# Fitting a small helical binder to a VapC toxin

How do you hold on to a surface that mixes greasy side chains with charges and exposed backbone? Covering hydrocarbon pays, but polar groups resist losing their water. That was the problem at this site on our target, a type II toxin-antitoxin system VapC family toxin from Cytophagales.

Here was the target: MRVLDSNLIIYAASDMYAFLRPLLMHKDSYVSGITKLEVLGYRHLTADDKLYLEGVFATTSSIPVSDEVIDLAISLRQSRKMSLGDSIIAATALLNGCELYTNNTADFVHIPGLIVVNPLAS

And here was the starting minibinder, 71 residues long: MSADEKIEELVRFFMRNPGADDEEVYEVFERFGISDEDARTFIAILGAFLMLDPDDAEWAIRKFFEKVLSR

Backbone model:
């Protein structure tokens, strides 16, 4: 199982990063409940990108932001400066025994027990 | 036709017709009572489904219709 960072989903909308699309739609790939908000809540999305990304979220499995996720995210944010989104995604991956897939590995590599994978580095 | 039966028929149709054009998608969706909004969303993602291996494509298409028909 793997949790996907929102940036990978945004990148896969472009033809340059279309090779990420099998990863996004794989049955073992998950997003956090806030990932849809982060991606589709961007008010400058083009109409074509919005339609495509709605299709992605209609297909991709989502892990809800539970109270347990929030409690762990609080601890992560207290130990080191992290955005709300990064702390929730990292906590989601930790609690569910998932690898975290992101192109911003430096933001997460300090978190004990979290396996961070950059699919763009291959 | 139950939601499960609709899902199976829709999955079968698109697995057999990967080259379906926009008009075919709208026609099929109308037959199954699915909105034009959901048809536009499906048309937008269909090219990505075609990049997948067949088992992954079938799973993704099924997931799409499970979500669309559950609301």
């Amino acid at each position: 199982m793997r949790v996907l960072d929102s940036n990978l989903i945004i990148y896969a909308a472009s033809d340059m990063y279309a090779f990420l699309r099998p990863l996004l739609m794989h049955k073992d790939s998950y997003v956090s409940g806030i990932t849809k908000l982060e991606v589709l809540g961007y008010r400058h999305l083009t109409a074509d990108d919005k339609l495509y990304l709605e299709g992605v979220f209609a297909t991709t499995s989502s892990i809800p932001v539970s109270d347990e996720v929030i409690d762990l995210a609080i601890s992560l944010r207290q130990s080191r400066k992290m955005s709300l989104g990064d702390s929730i995604i990292a906590a989601t991956a930790l609690l569910n025994g998932c690898e975290l897939y992101t192109n911003n590995t430096a933001d997460f590599v300090h978190i004990p027990g979290l396996i961070v994978v950059n699919p763009l580095a291959s | 036709m139950s939601a499960d039966e609709k899902i199976e028929e829709l999955v079968r149709f698109f697995m057999r017709n990967p080259g379906a054009d926009d008009e075919e998608v709208y026609e099929v969706f109308e037959r199954f009572g699915i909105s034009d909004e959901d048809a536009r969303t499906f048309i937008a993602i269909l090219g990505a489904f075609l990049m997948l291996d067949p088992d992954d494509a079938e799973w993704a298409i099924r997931k799409f219709f499970e979500k669309v028909l559950s609301r």

Every structure and every effect on binding came from computation, not measurement.

The binder's third helix lay against target Met25, Leu51, Tyr52, Glu54, Gly55, Val56 and Thr59, while its fourth reached target Lys27, Phe57, Ala58 and Thr59. Each design was made from the running best, initially this starting sequence, and compared with it. All mutations were in the binder.

## 1. p.Trp59Lys and p.Lys63Gln

With p.Trp59Lys and p.Lys63Gln, the binder was predicted to grip the target worse. In the fourth helix, binder Trp59 had rested against target Lys27, and binder Lys63 against target Thr59. The variant could not be placed reliably. Putting a lysine beside a lysine may have cost packing and added repulsion, but neither mutation was tested alone.

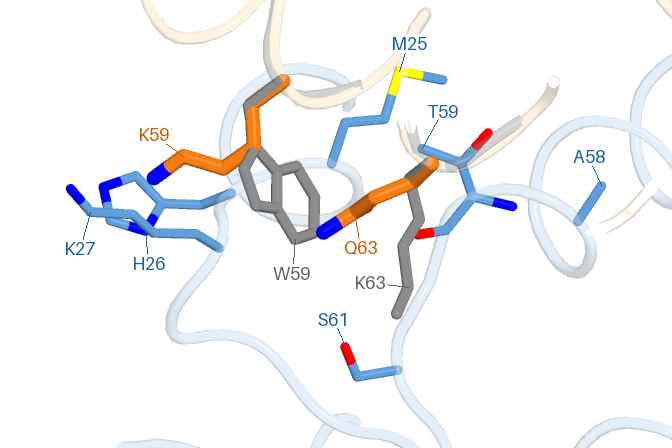
Mutations p.Trp59Lys and p.Lys63Gln, overlaid on the earlier pose near target Lys27 and Thr59, with old side chains gray, new ones orange and target residues blue. Dashes in these pictures mark polar contacts in a single prediction; only those that persist from model to model count as bonds in the text.

## 2. p.Lys67Met

With p.Lys67Met, the binder was expected to bind less tightly. Binder Lys67, further along the fourth helix, had touched target Ala58 and hydrogen-bonded to the backbone of target Phe57. Methionine's side chain cannot donate such a bond, although without a trustworthy pose the cause stayed uncertain.

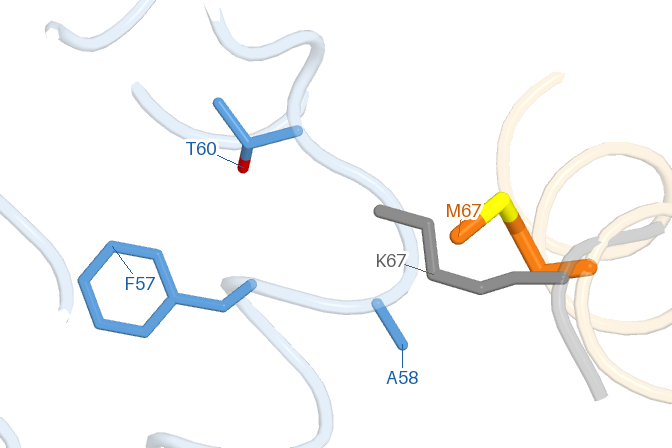
Mutation p.Lys67Met beside target Phe57 and Ala58.

## 3. p.Phe64Glu

Introducing p.Phe64Glu gave a decline in predicted binding. The ring of binder Phe64, in the fourth helix, had covered target Ala58, and the glutamate variant found no convincing position. An alanine methyl group offers a carboxylate nothing in exchange for its water, which plausibly explained the loss.

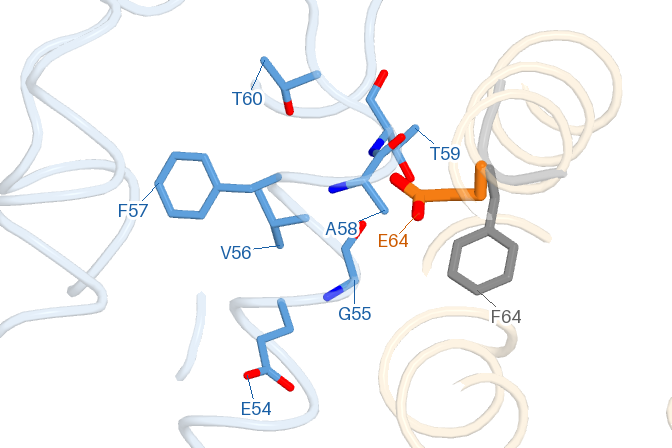
Mutation p.Phe64Glu, overlaid on the earlier pose near target Ala58 and Thr59.

## 4. p.Ile45Arg and p.Met51Leu

The model's output for p.Ile45Arg with p.Met51Leu was impaired binding. In the third helix, binder Ile45 had nestled among target Met25, Tyr52, Gly55 and Val56, whereas binder Met51 only grazed target Ala18 and Arg21. No dependable complex emerged. A charge in that largely nonpolar patch was the natural suspect, though this pair could not establish it.

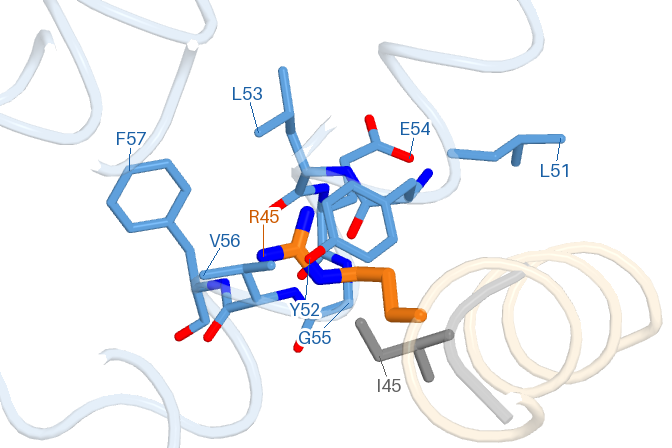
Mutation p.Ile45Arg, overlaid on the earlier pose near target Tyr52, Gly55 and Val56.

## 5. p.Thr41Ile

Were p.Thr41Ile adopted, the prediction said, the target would be held far more tightly. This third-helix position leaned on target Glu54 both before and after, so no new partner accounted for the gain. Isoleucine keeps threonine's branching but replaces its hydroxyl with hydrocarbon, and perhaps fitted the glutamate's carbon stem better. This design became the running best.

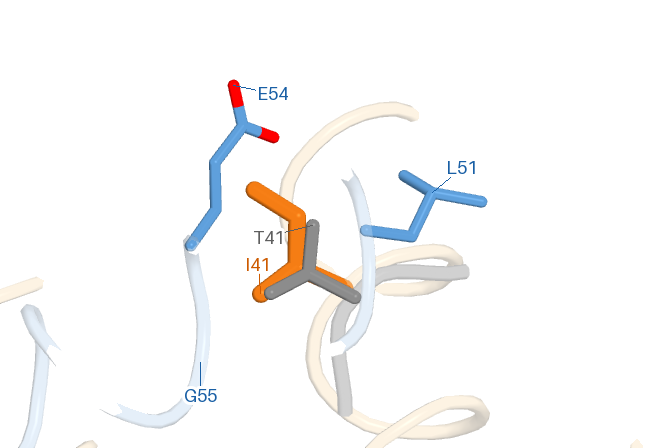
Mutation p.Thr41Ile beside target Leu51, Glu54 and Gly55.

## 6. p.Ile45Val

The p.Ile45Val variant probably bound less strongly, according to the model. Valine kept target Met25, Tyr52 and Gly55 but no longer reached Val56, and binder Leu52 lost its contact with target Met25. Being one carbon shorter apparently left the patch underfilled, so isoleucine stayed.

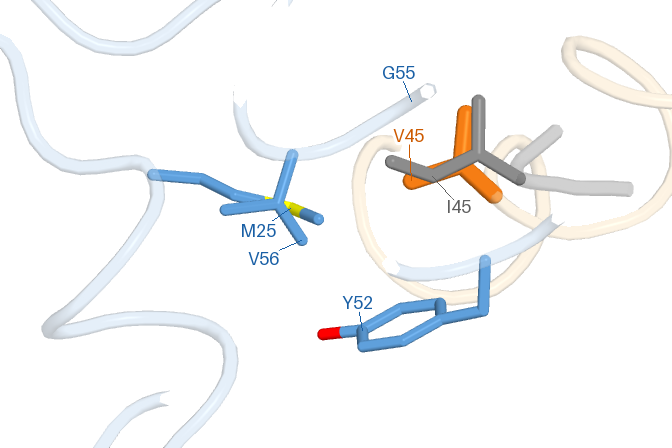
Mutation p.Ile45Val among target Met25, Tyr52, Gly55 and Val56.

## 7. p.Lys67His

With p.Lys67His, the binder was predicted to grip the target better. In the running best, binder Lys67 bonded to the backbone of target Phe57, but also sat near the positive charge of target Lys36. Histidine kept only the packing against target Ala58. Relief of repulsion may have helped, yet methionine had also removed the charge and fared worse, so histidine's shape or polarity probably mattered too. The mutation was carried forward.

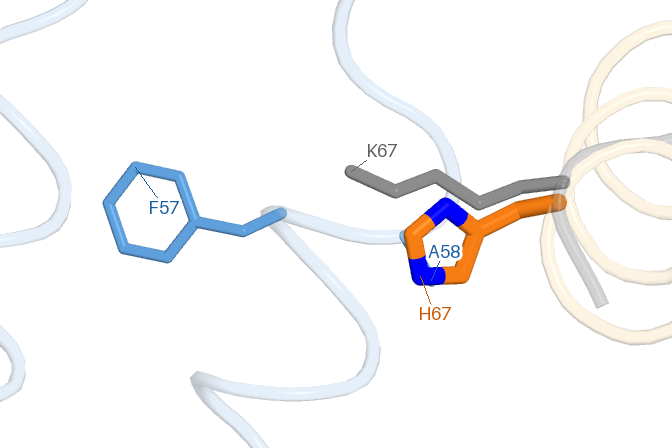
Mutation p.Lys67His beside target Phe57 and Ala58.

## 8. p.Ala44Leu

With p.Ala44Leu, the binder was expected to bind far less tightly. Binder Ala44 had tucked its methyl group against target Leu51 and Tyr52, and the leucine variant had no reliable placement. Presumably the third helix approached too closely here to accommodate three more carbons.

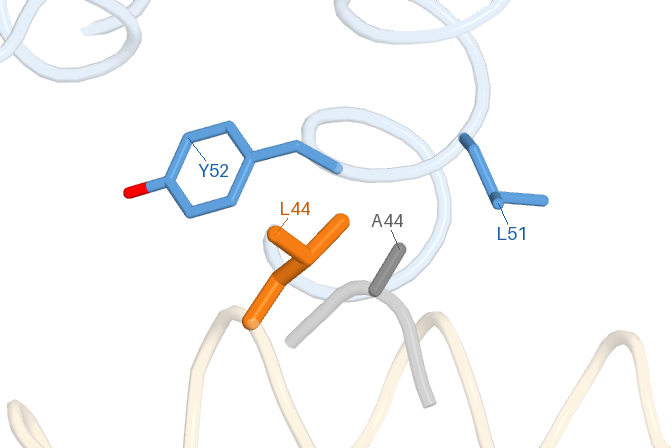
Mutation p.Ala44Leu facing target Leu51 and Tyr52.

## 9. p.His67Leu

Introducing p.His67Leu brought a large decline in computed binding. Leucine touched target Ala58 just as histidine had, so the contacts did not explain the result. Taken with the earlier methionine, it suggested that a simple greasy side chain was not enough here.

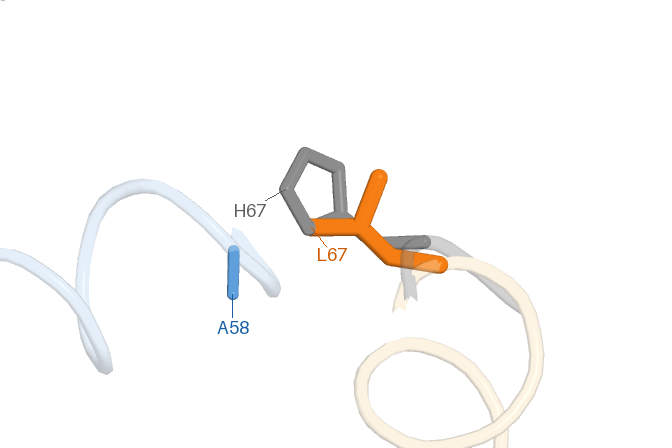
Mutation p.His67Leu next to target Ala58.

## 10. p.Ile41Asn and p.Lys63Leu

For p.Ile41Asn with p.Lys63Leu, the model returned severely impaired binding. Binder Ile41 had lain against target Glu54, and binder Lys63 against target Thr59; their replacements could not be located with confidence. Asparagine made position 41 polar again, while leucine removed a hydrogen-bond donor at 63. Either or both could have been responsible.

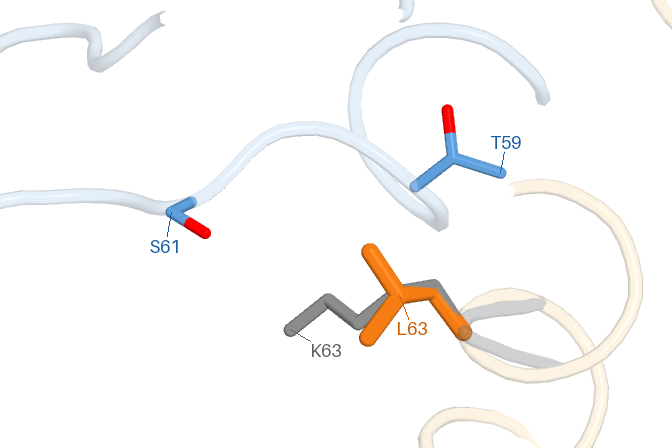
Mutation p.Lys63Leu, overlaid on the earlier pose near target Thr59 and Ser61.

## 11. p.Phe49Tyr

Were p.Phe49Tyr adopted, the target would be held about equally tightly, by prediction. This third-helix ring still met target Met25 and Thr59, and its new hydroxyl bonded to target Thr59 and the backbone of target Gly55. Binder Trp59 also gained contact with target Thr59. Perhaps the bonds only repaid the cost of taking the hydroxyl out of water. The running best kept phenylalanine.

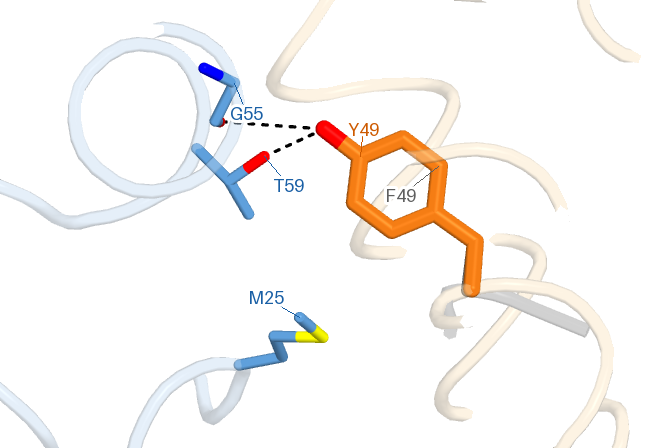
Mutation p.Phe49Tyr among target Met25, Gly55 and Thr59.

## 12. p.Phe64Tyr

The p.Phe64Tyr variant, as modelled, probably bound about as strongly. Either ring lay across target Ala58 and Thr59, and the hydroxyl found no bonding partner on the target. The shared aromatic ring seemed to do the work, and the mutation was not kept.

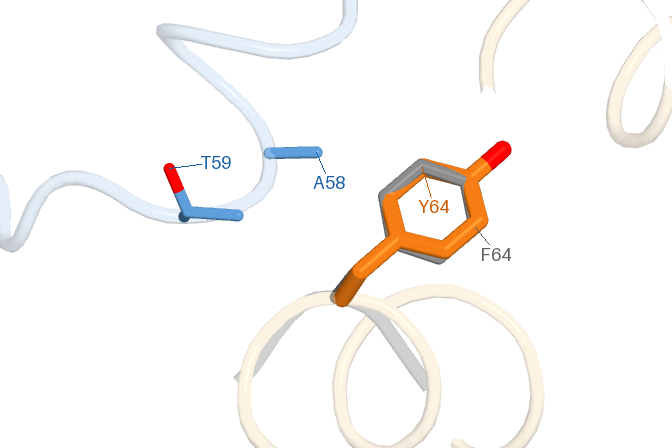
Mutation p.Phe64Tyr beside target Ala58 and Thr59.

## 13. p.Phe49Lys

With p.Phe49Lys, the binder's predicted grip was far worse. Binder Phe49 had bridged target Met25 and Thr59, whereas lysine yielded no credible pose. Tyrosine had been tolerated, so the likely trouble was trading a broad ring for a flexible, charged chain beside a methionine.

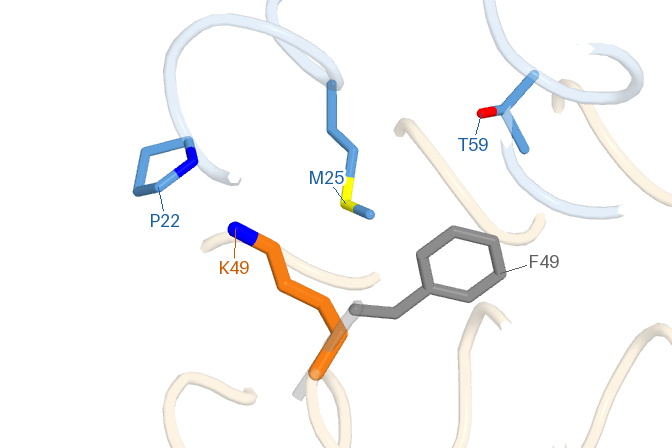
Mutation p.Phe49Lys, overlaid on the earlier pose near target Pro22, Met25 and Thr59.

## 14. p.Ile41Tyr

With p.Ile41Tyr, the binder was expected to bind much less tightly. Isoleucine had fitted against target Glu54, but with tyrosine the arrangement of the complex became uncertain. A long, rigid ring was probably too bulky for a spot that suited a compact, branched hydrocarbon.

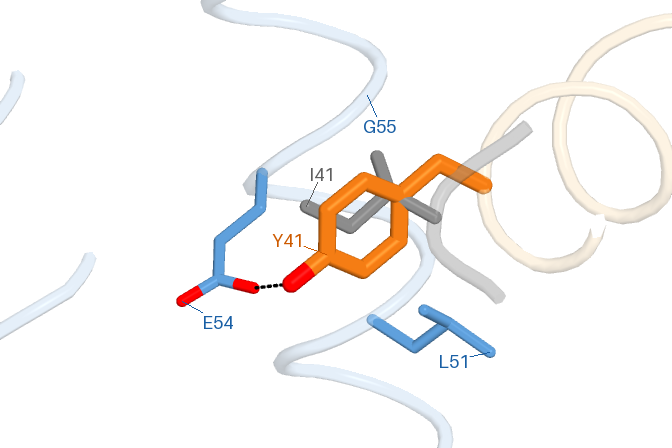
Mutation p.Ile41Tyr near target Leu51, Glu54 and Gly55.

## 15. p.Arg40Ile and p.Ile41Val

Introducing p.Arg40Ile and p.Ile41Val produced a decline in predicted binding. These third-helix neighbours still touched target Leu51 and Glu54, respectively, but binder Ala44 lost contact with target Tyr52. The helix may have settled differently, though we could not assign that to either mutation.

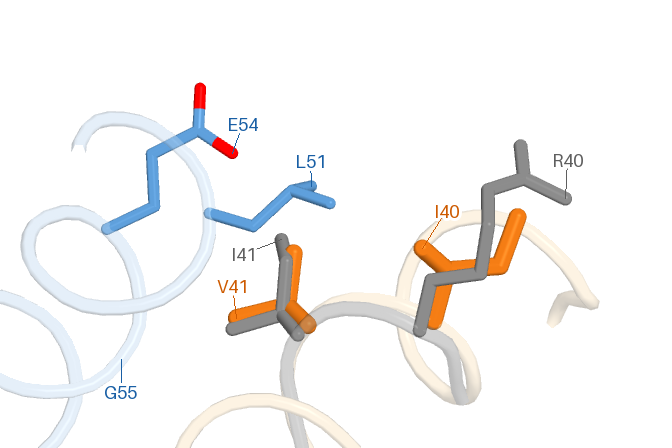
Mutations p.Arg40Ile and p.Ile41Val beside target Leu51, Glu54 and Gly55.

## 16. p.Ile45Arg

The model's verdict on p.Ile45Arg alone was greatly impaired binding. Isoleucine's contacts with target Met25, Tyr52, Gly55 and Val56 gave way to an unresolved pose. This time arginine was sufficient by itself, supporting our suspicion that the patch could not house a long, charged side chain.

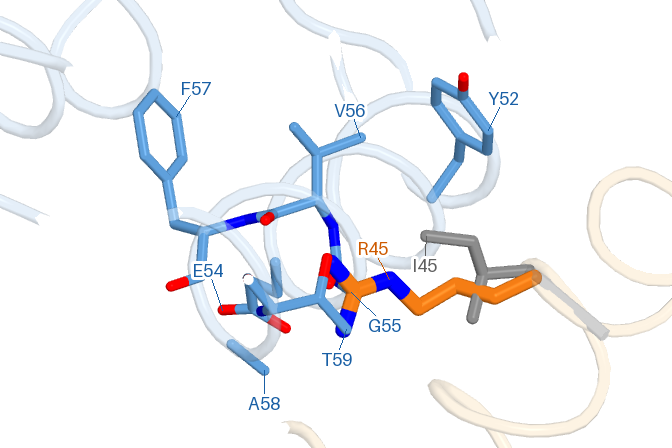
Mutation p.Ile45Arg, overlaid on the earlier pose by target Tyr52, Gly55 and Val56.

## 17. p.Phe49Tyr and p.Lys63Gln

Were p.Phe49Tyr and p.Lys63Gln adopted together, the computation said, the target would be held more tightly. Binder Tyr49 kept the ring's contacts with target Met25 and Thr59 and added a hydrogen bond to that threonine. Binder Gln63 touched the same threonine, as lysine had, but also bonded to its backbone. Binder Trp59 gained contact with target Met25.

Tyrosine alone had been roughly neutral, which pointed to glutamine or to the combination. Engaging one threonine through both side chain and backbone was a plausible reason. Both mutations entered the running best.

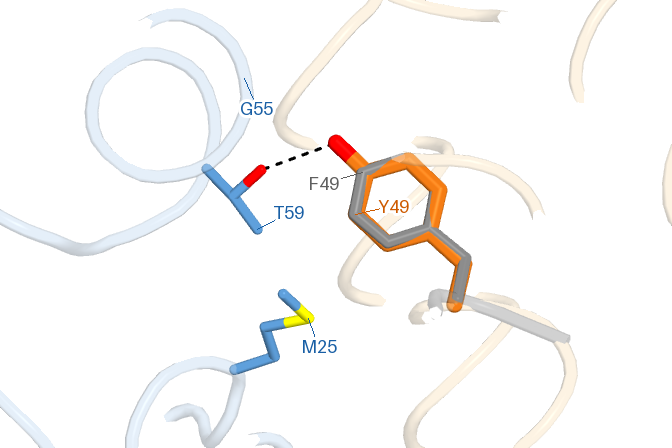
Mutation p.Phe49Tyr with target Met25, Gly55 and Thr59.

## 18. p.Phe64Leu

The p.Phe64Leu variant probably bound far less strongly, the model indicated. Binder Phe64 had rested on target Ala58, and leucine left no well-defined complex. Since tyrosine was tolerated while glutamate and leucine were not, this position seemed to need a flat aromatic face, beyond mere hydrophobicity.

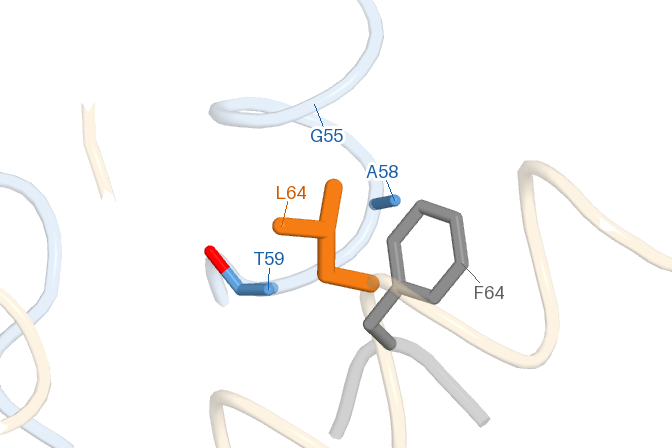
Mutation p.Phe64Leu near target Gly55, Ala58 and Thr59.

## What this target wanted from a binder

The best design overall carried p.Thr41Ile, p.Phe49Tyr, p.Lys63Gln and p.Lys67His. Its interface was modelled with confidence, and its predicted binding was far better than at the start.

Here was its sequence: MSADEKIEELVRFFMRNPGADDEEVYEVFERFGISDEDARIFIAILGAYLMLDPDDAEWAIRQFFEHVLSR

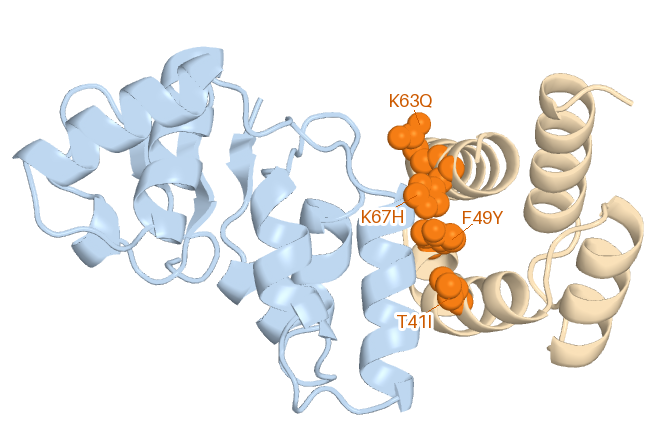
The whole final complex, with the target pale blue, the binder pale orange and side chains that differ from the start as orange spheres.

On the binder's third helix, the predictions favored closely sized nonpolar side chains: Ile41 against target Glu54, little Ala44 against target Leu51 and Tyr52, and Ile45 reaching from target Met25 to Val56. They favored aromatic rings at binder positions 49 and 64, over target Met25 and Ala58 respectively. Among polar residues, they preferred binder Tyr49 and Gln63 together, both bonding to target Thr59, and binder His67 beside target Ala58.

In the binder, they disfavored charge at 45, 49 or 64, extra bulk at 41 or 44, a shorter chain at 45, leucine at 64, and methionine or leucine at 67. Neither added grease nor added hydrogen bonds guaranteed better predicted binding; each side chain had to suit the patch it faced.